# Reading an antibody interface with a nitroreductase

Our target was a nitroreductase from Actinomycetes. The site comprised a short helix, neighbouring strands and loops rich in charged residues.

Target sequence: MKRIRRKGGGKLMGMNALVLTTTGRKSGEPRESPVGWFPGQDGSWIIVASAAGAAKNPAWYYNLSAHPDKAQVQIGSRKVDVVAEQLHGEERIGAWRQITTAAPRFAQYQVKTDRELPIIRLIPRSPD

The binder was an antibody Fv, starting from: VH: QVQLQESGPGLVKPSQTLSLTCSFSGFSLNTISMRVGWIRQPSGKGLEWLAYILLKDDKAYNPSLKSRLTISKDTSKNQVSLKITSVTAADTAVYFCARDYQKYIDYWGQGTLVTVSS VL: DIQMTQSTSSLSASVGDRVTITCRASQRISNNLAWYQQKPGKAVKLLIYYANRLQSGVPSRFSGSGSGTDYTLTISSLQQEDFATYFCQQSYSDAVTFGQGTKLEIK

This is the structural model for those sequences.
Amino acid sequence: MKRIRRKGGGKLMGMNALVLTTTGRKSGEPRESPVGWFPGQDGSWIIVASAAGAAKNPAWYYNLSAHPDKAQVQIGSRKVDVVAEQLHGEERIGAWRQITTAAPRFAQYQVKTDRELPIIRLIPRSPD
Amino acid sequence: QVQLQESGPGLVKPSQTLSLTCSFSGFSLNTISMRVGWIRQPSGKGLEWLAYILLKDDKAYNPSLKSRLTISKDTSKNQVSLKITSVTAADTAVYFCARDYQKYIDYWGQGTLVTVSS
Amino acid sequence: DIQMTQSTSSLSASVGDRVTITCRASQRISNNLAWYQQKPGKAVKLLIYYANRLQSGVPSRFSGSGSGTDYTLTISSLQQEDFATYFCQQSYSDAVTFGQGTKLEIK
Repeated sequence: MKRIRRKGGGKLMGMNALVLTTTGRKSGEPRESPVGWFPGQDGSWIIVASAAGAAKNPAWYYNLSAHPDKAQVQIGSRKVDVVAEQLHGEERIGAWRQITTAAPRFAQYQVKTDRELPIIRLIPRSPD
Repeated sequence: QVQLQESGPGLVKPSQTLSLTCSFSGFSLNTISMRVGWIRQPSGKGLEWLAYILLKDDKAYNPSLKSRLTISKDTSKNQVSLKITSVTAADTAVYFCARDYQKYIDYWGQGTLVTVSS
Repeated sequence: DIQMTQSTSSLSASVGDRVTITCRASQRISNNLAWYQQKPGKAVKLLIYYANRLQSGVPSRFSGSGSGTDYTLTISSLQQEDFATYFCQQSYSDAVTFGQGTKLEIK
């Protein structure tokens, strides 16, 4: 996680990465996760709840569901509060095509599991 | 497209259990930031949140009513149900089913009146 | 619980008026504030979320402002269909709470 927080940001397994801070669904405590990201619309970030093709969604997926308004991304020194939404339908199809084109290993993650890998848009919130 | 329809008994006697069902369409609870729940409004009064249910059967209840409330879902039927035990006249209200997305209620049902009377 | 206070329970106004409805939270809520419109016989409608963002399909004459503990709904030029009851709601805490409502009536 130190590399991702450095000025200019960092990479995780050859991908651009961010530190996602979520609020624990039961505990209410902050939880930090390194996550690869893709560019989204209007300054948003796209992330995939792939867990490298594991059978279960990562914990941060359920944390975002319980506390969608209490999430933050950090890229380098920049910290941004976000709200999360999951992509469905045609929007998901388009995002999946872009993701697998840019990082083909995500197609391999999908083959490893019966769950459809959730695609999440992290949308910057307005400053307070 | 998004629709929520409340179903309830209309009249319930004091001390009985009030059971409500919300049938919904046009969305799924199997997504993040999505929850379905219940809000009530006694005649001439404000809105009171009762409960929400979301992914992985996570639940939240109004703390002042928690001991009397049970929320559940049936994902195969796109239904959410609420039970309120030991009802009194104070439980007379219009009961709304609500879709909460990203912590804002973007769709409400029309509401169903429940009267508690002997 | 975070208490939401709408100090005015009813307001009289005319078509064309600029109307302001206020809402105060008992603590800071970091813009986690929504405004709703309720009319008799109709489903309640979301107007504003995250304090100042207009919900899709809501006329641009509606706007929200404020921060911290003090929030405002403004209707810039009141229309006949805007006579209704307006509620604020905080979503900062897990225990969702509403203001008591402000009824907007024809003068």

Numbering runs sequentially along each chain. Every structure and binding effect here was computed from a model of the interface, not measured.

Initially, heavy-chain Ile32 nestled between the target's helix and strands, while heavy-chain Asp58 and Lys103 formed salt bridges with target Arg25 and Asp69, respectively. Each trial edited the best design so far, which we'll call the parent.

## Trial 1: heavy-chain Asn30Leu + Tyr101Ser

The sequence containing heavy-chain Asn30Leu + Tyr101Ser was predicted to bind far more loosely. In the parent, Asn30 had grazed target Tyr61 and Gln86, while Tyr101, in CDR-H3, hydrogen-bonded to target Glu85. Serine may have been too short for that bond, but the variant could not be placed reliably, and neither edit was tested alone.

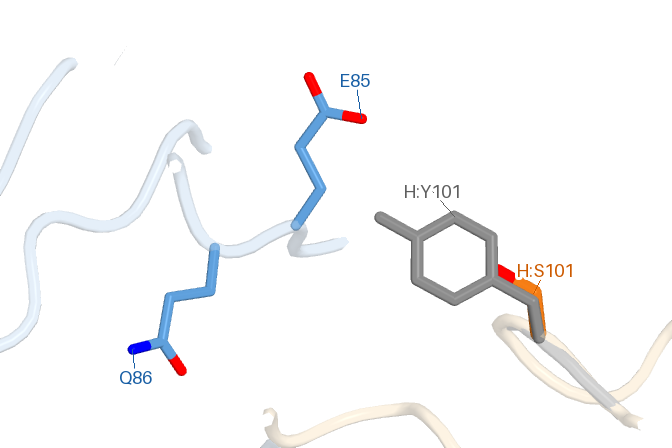
Heavy-chain Tyr101Ser laid onto the parent's pose near target Glu85 and Gln86, with the old side chain gray, the new orange and target residues blue. Throughout, dashed lines are the polar contacts of just the one model drawn; the text follows the consensus of the predictions, so the two can differ.

## Trial 2: light-chain Ser30Phe + Asp94Thr

Light-chain Ser30Phe + Asp94Thr left the predicted hold much looser. The original residues had only brushed target Asp128 and His67, respectively, and the variant's position was uncertain. Such faint contacts did not explain the loss.

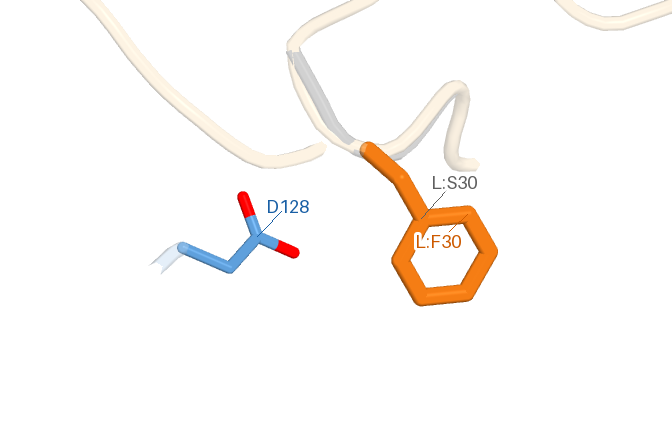
Light-chain Ser30Phe on the parent's pose, near target Asp128.

## Trial 3: heavy-chain Leu55Ile + Lys103Ser

With heavy-chain Leu55Ile + Lys103Ser, we saw far looser predicted binding. Leu55 had rested against target Tyr61, and Lys103 against target Pro68 and Asp69. No dependable pose emerged; either losing the salt bridge or reshaping the hydrophobic contact could have mattered.

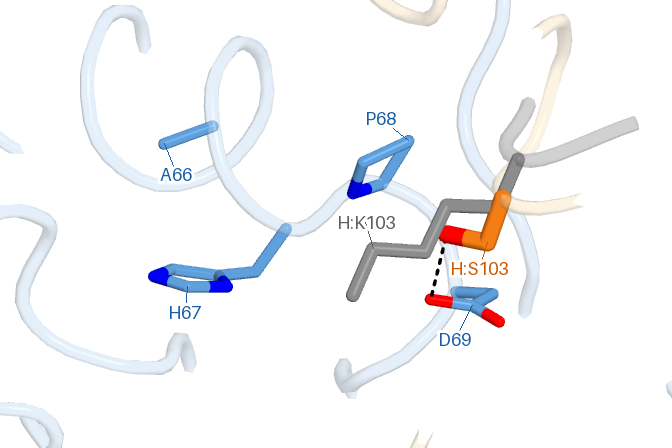
Heavy-chain Lys103Ser near target Pro68 and Asp69.

## Trial 4: heavy-chain Ser33Gly + Lys103Arg

The sequence containing heavy-chain Ser33Gly + Lys103Arg was predicted to bind about as tightly as the parent, which stayed. Glycine gave up serine's hydrogen bond to the target's Ala84 backbone, while arginine preserved the bridge to target Asp69. Nearby packing gains and losses may have balanced out.

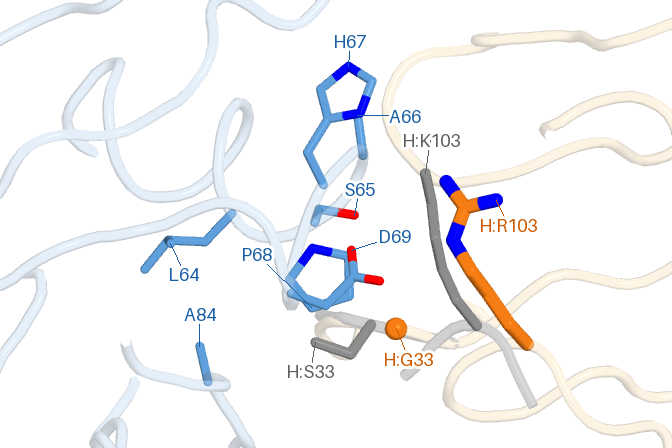
Heavy-chain Ser33Gly + Lys103Arg near target Ser65, Pro68, Asp69 and Ala84.

## Trial 5: heavy-chain Asp58Tyr

Heavy-chain Asp58Tyr left the modelled hold looser. This CDR-H2 aspartate had paired with target Arg25, and a bulky, neutral tyrosine cannot form that salt bridge. That was the likely cost, although the variant's contacts remained uncertain.

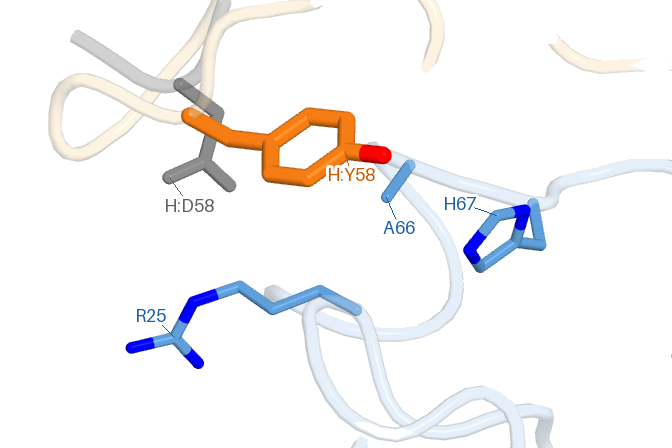
Heavy-chain Asp58Tyr near target Arg25, Ala66 and His67.

## Trial 6: heavy-chain Thr31Ser + Lys103Arg

Introducing heavy-chain Thr31Ser + Lys103Arg gave far looser computed binding. Thr31 had hydrogen-bonded to target Gln86 and His88; the variant had no trustworthy pose. Arginine's earlier tolerance cast suspicion on losing threonine's methyl group, but arginine had then been accompanied by Ser33Gly, so the cause stayed open.

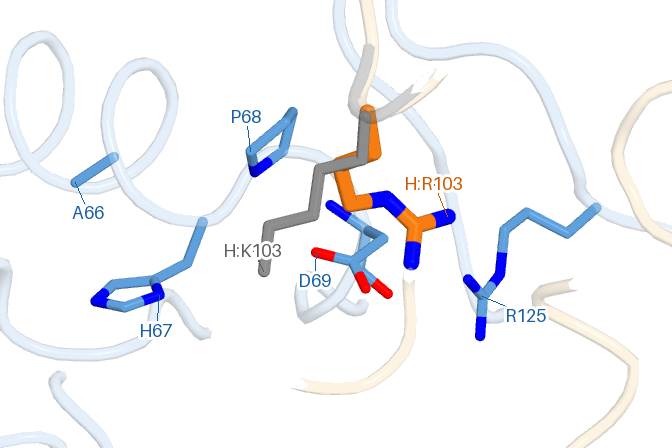
Heavy-chain Lys103Arg on the parent's pose, near target Asp69 and Arg125.

## Trial 7: heavy-chain Ser33Gly + Ala60Tyr

The sequence containing heavy-chain Ser33Gly + Ala60Tyr was predicted to bind far more tightly, and became the parent. In CDR-H1, Gly33 traded serine's bond to target Ala84 for a backbone-to-backbone hydrogen bond with target Ser65. In CDR-H2, where alanine had made no lasting contact, Tyr60 hydrogen-bonded to the target's Arg25 backbone. Glycine may have allowed a closer approach while tyrosine added reach, though neither edit was isolated.

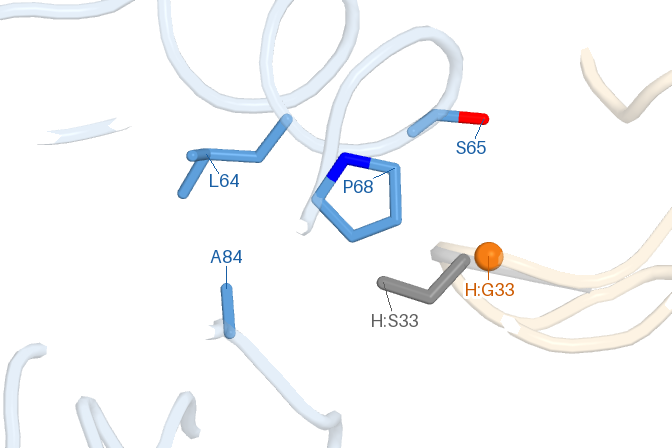
Heavy-chain Ser33Gly near target Ser65, Pro68 and Ala84.

## Trial 8: heavy-chain Lys103Ile + light-chain Asp94His

Heavy-chain Lys103Ile + light-chain Asp94His left the predicted hold much looser. The lysine had bonded to target His67 and Asp69, whereas the aspartate merely skimmed His67. Isoleucine can make neither polar bond, a plausible explanation, but the edits came together and the new geometry was unresolved.

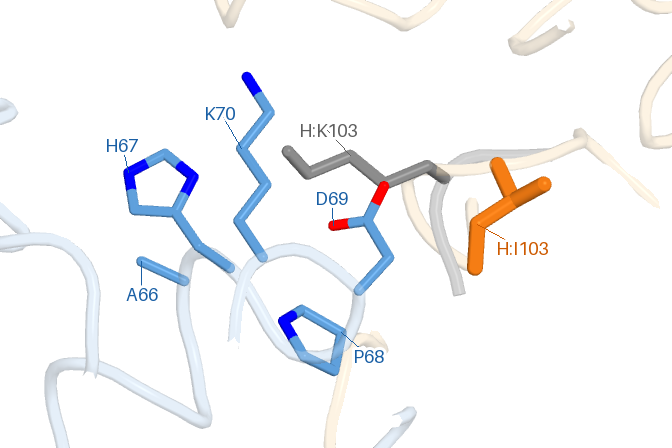
Heavy-chain Lys103Ile on the parent's pose, near target His67, Asp69 and Lys70.

## Trial 9: light-chain Asn32Tyr + Tyr50Asn

With light-chain Asn32Tyr + Tyr50Asn, we saw tighter predicted binding, and both edits were carried forward. In CDR-L1, Asn32 had scarcely reached target Asp69; Tyr32 lay against it and hydrogen-bonded to it. Position 50, in CDR-L2, lost its hydrogen bond and packing with target Arg125. The exchange apparently paid off overall.

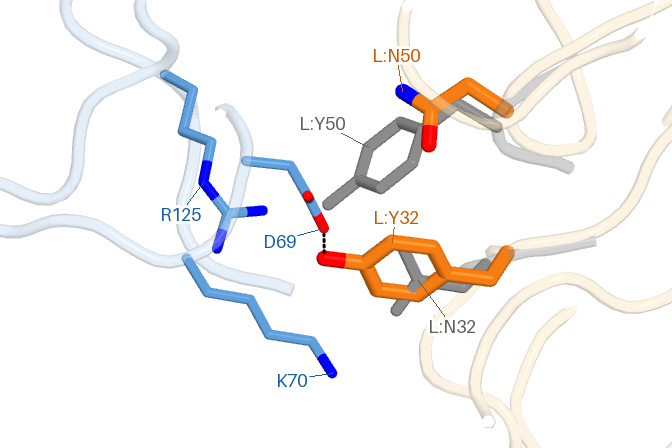
Light-chain Asn32Tyr + Tyr50Asn near target Asp69, Lys70 and Arg125.

## Trial 10: heavy-chain Thr31Gln

The sequence containing heavy-chain Thr31Gln was predicted to bind more loosely. Glutamine retained threonine's packing and hydrogen bond with target His88. Elsewhere, however, heavy-chain Lys103 lost its bond to target His67, and light-chain Tyr92 its backbone bond to target Lys70. Perhaps the longer side chain shifted the antibody.

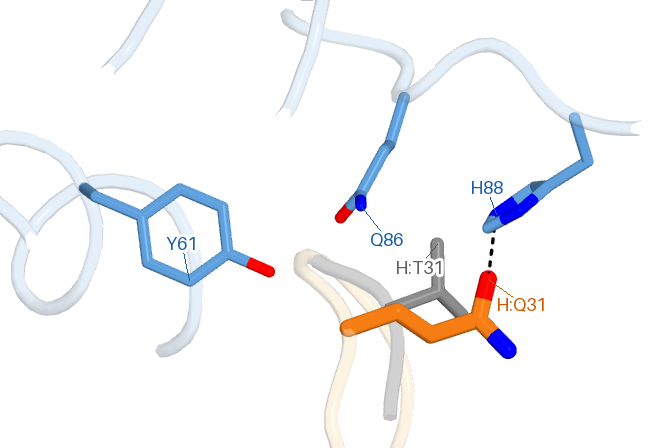
Heavy-chain Thr31Gln near target Tyr61, Gln86 and His88.

## Trial 11: heavy-chain Lys103Asp

Heavy-chain Lys103Asp left the computed hold far looser. Lysine had hydrogen-bonded to target His67 and paired with target Asp69. The variant could not be positioned with confidence, but this lone edit suggested that a short, negative side chain turned attraction to Asp69 into repulsion, despite target Lys70 nearby.

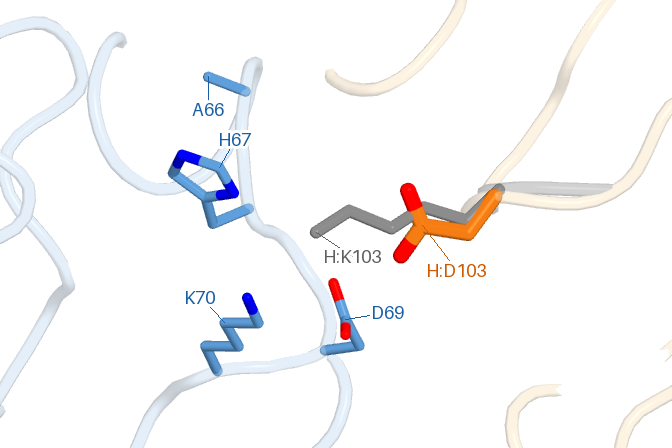
Heavy-chain Lys103Asp on the parent's pose, near target His67, Asp69 and Lys70.

## Trial 12: heavy-chain Lys56Gly

Introducing heavy-chain Lys56Gly gave tighter modelled binding and a new parent. This CDR-H2 lysine had leaned on target Tyr62, with its positive charge close to target Arg25. Glycine kept only a glancing contact with Tyr62, so relief from repulsion probably outweighed the lost packing.

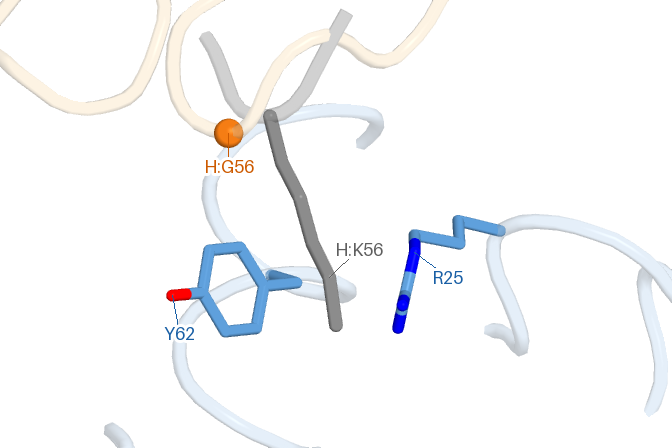
Heavy-chain Lys56Gly near target Arg25 and Tyr62.

## Trial 13: heavy-chain Leu54Thr + light-chain Ser30Tyr

The sequence containing heavy-chain Leu54Thr + light-chain Ser30Tyr was predicted to bind much more loosely. The leucine had covered target Ala66, and the serine just reached target Asp128. Without a reliable pose, lost hydrophobic contact could not be separated from crowding by an aromatic ring, also a possibility in trial 2.

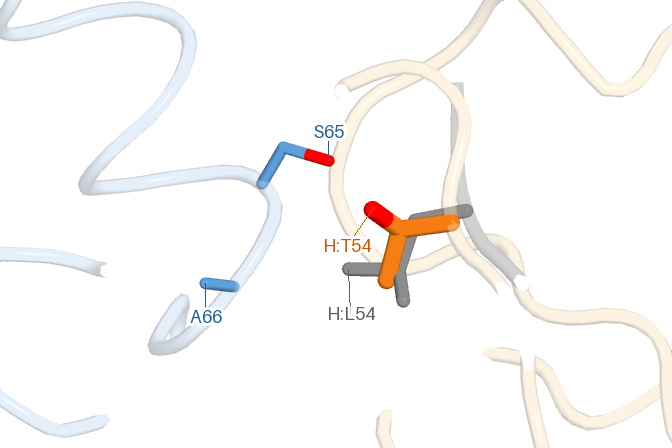
Heavy-chain Leu54Thr near target Ser65 and Ala66.

## Trial 14: heavy-chain Gln102Ala

Heavy-chain Gln102Ala left the predicted hold looser. This CDR-H3 glutamine had lain against target Pro68 and hydrogen-bonded to the target's Ala84 backbone. Alanine lost the bond and hardly met Pro68, suggesting that the position needed length and a polar tip.

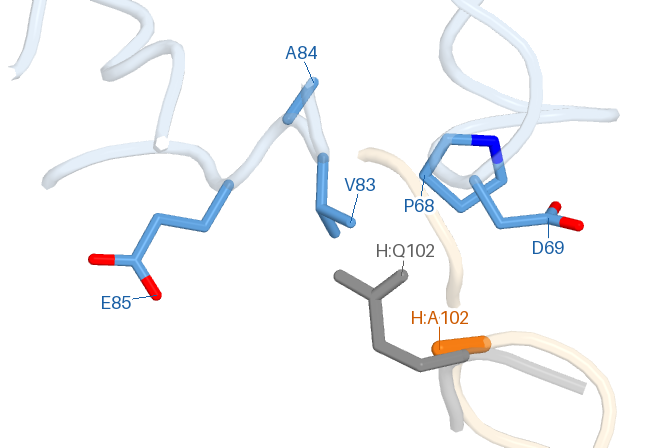
Heavy-chain Gln102Ala near target Pro68 and Ala84.

## Trial 15: heavy-chain Leu54Asp + Leu55Phe

With heavy-chain Leu54Asp + Leu55Phe, we saw far looser predicted binding. Both leucines had lined the target's helix, Leu54 at Ala66 and Leu55 at Tyr61, Tyr62 and Ser65. A buried charge or an oversized ring could have spoiled that fit, but no clear pose distinguished them.

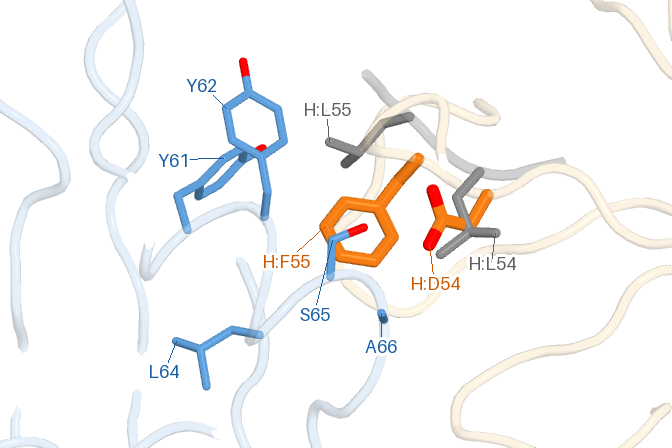
Heavy-chain Leu54Asp + Leu55Phe on the parent's pose, near target Tyr61, Tyr62 and Ala66.

## Trial 16: heavy-chain Leu55Glu

The sequence containing heavy-chain Leu55Glu was predicted to bind more loosely. Glutamate still met target Tyr61 and Tyr62, even hydrogen-bonding to Tyr61, and heavy-chain Thr31 gained a bond to target Gln86. But position 55 lost its packing with target Ser65, as did heavy-chain Tyr60 with target Ala66. The added bonds apparently could not repay that loss and the cost of stripping water from a charge.

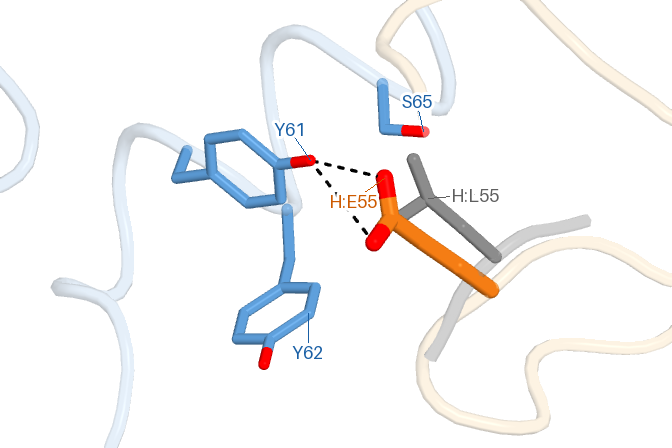
Heavy-chain Leu55Glu near target Tyr61, Tyr62 and Ser65.

## What this target wants

The best design combined heavy-chain Ser33Gly + Lys56Gly + Ala60Tyr with light-chain Asn32Tyr + Tyr50Asn, and was predicted to bind far more tightly than the start.

Its sequence: VH: QVQLQESGPGLVKPSQTLSLTCSFSGFSLNTIGMRVGWIRQPSGKGLEWLAYILLGDDKYYNPSLKSRLTISKDTSKNQVSLKITSVTAADTAVYFCARDYQKYIDYWGQGTLVTVSS VL: DIQMTQSTSSLSASVGDRVTITCRASQRISNYLAWYQQKPGKAVKLLIYNANRLQSGVPSRFSGSGSGTDYTLTISSLQQEDFATYFCQQSYSDAVTFGQGTKLEIK

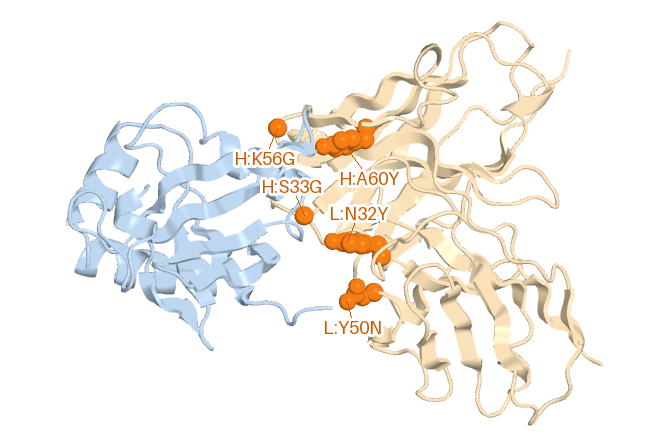
The final complex, with the target pale blue, the binder pale orange and side chains differing from the start as orange spheres.

The predictions favored a hydrophobic centre: heavy-chain Ile32, never varied, between the target's helix and strands, and heavy-chain Leu54 and Leu55 along the helix. Around it, they favored complementary charges, heavy-chain Asp58 facing target Arg25 and a long, positive side chain at heavy-chain 103 facing target Asp69. Compact heavy-chain Thr31 and longer Gln102 supplied hydrogen bonds to target His88 and Ala84.

They also favored glycine at heavy-chain 56 and, as pairs, heavy-chain Gly33 with Tyr60 and light-chain Tyr32 with Asn50, each tyrosine reaching a target loop. They argued against like charges facing target Arg25 or Asp69, acidic residues against the helix and, less certainly, aromatic rings at light-chain 30.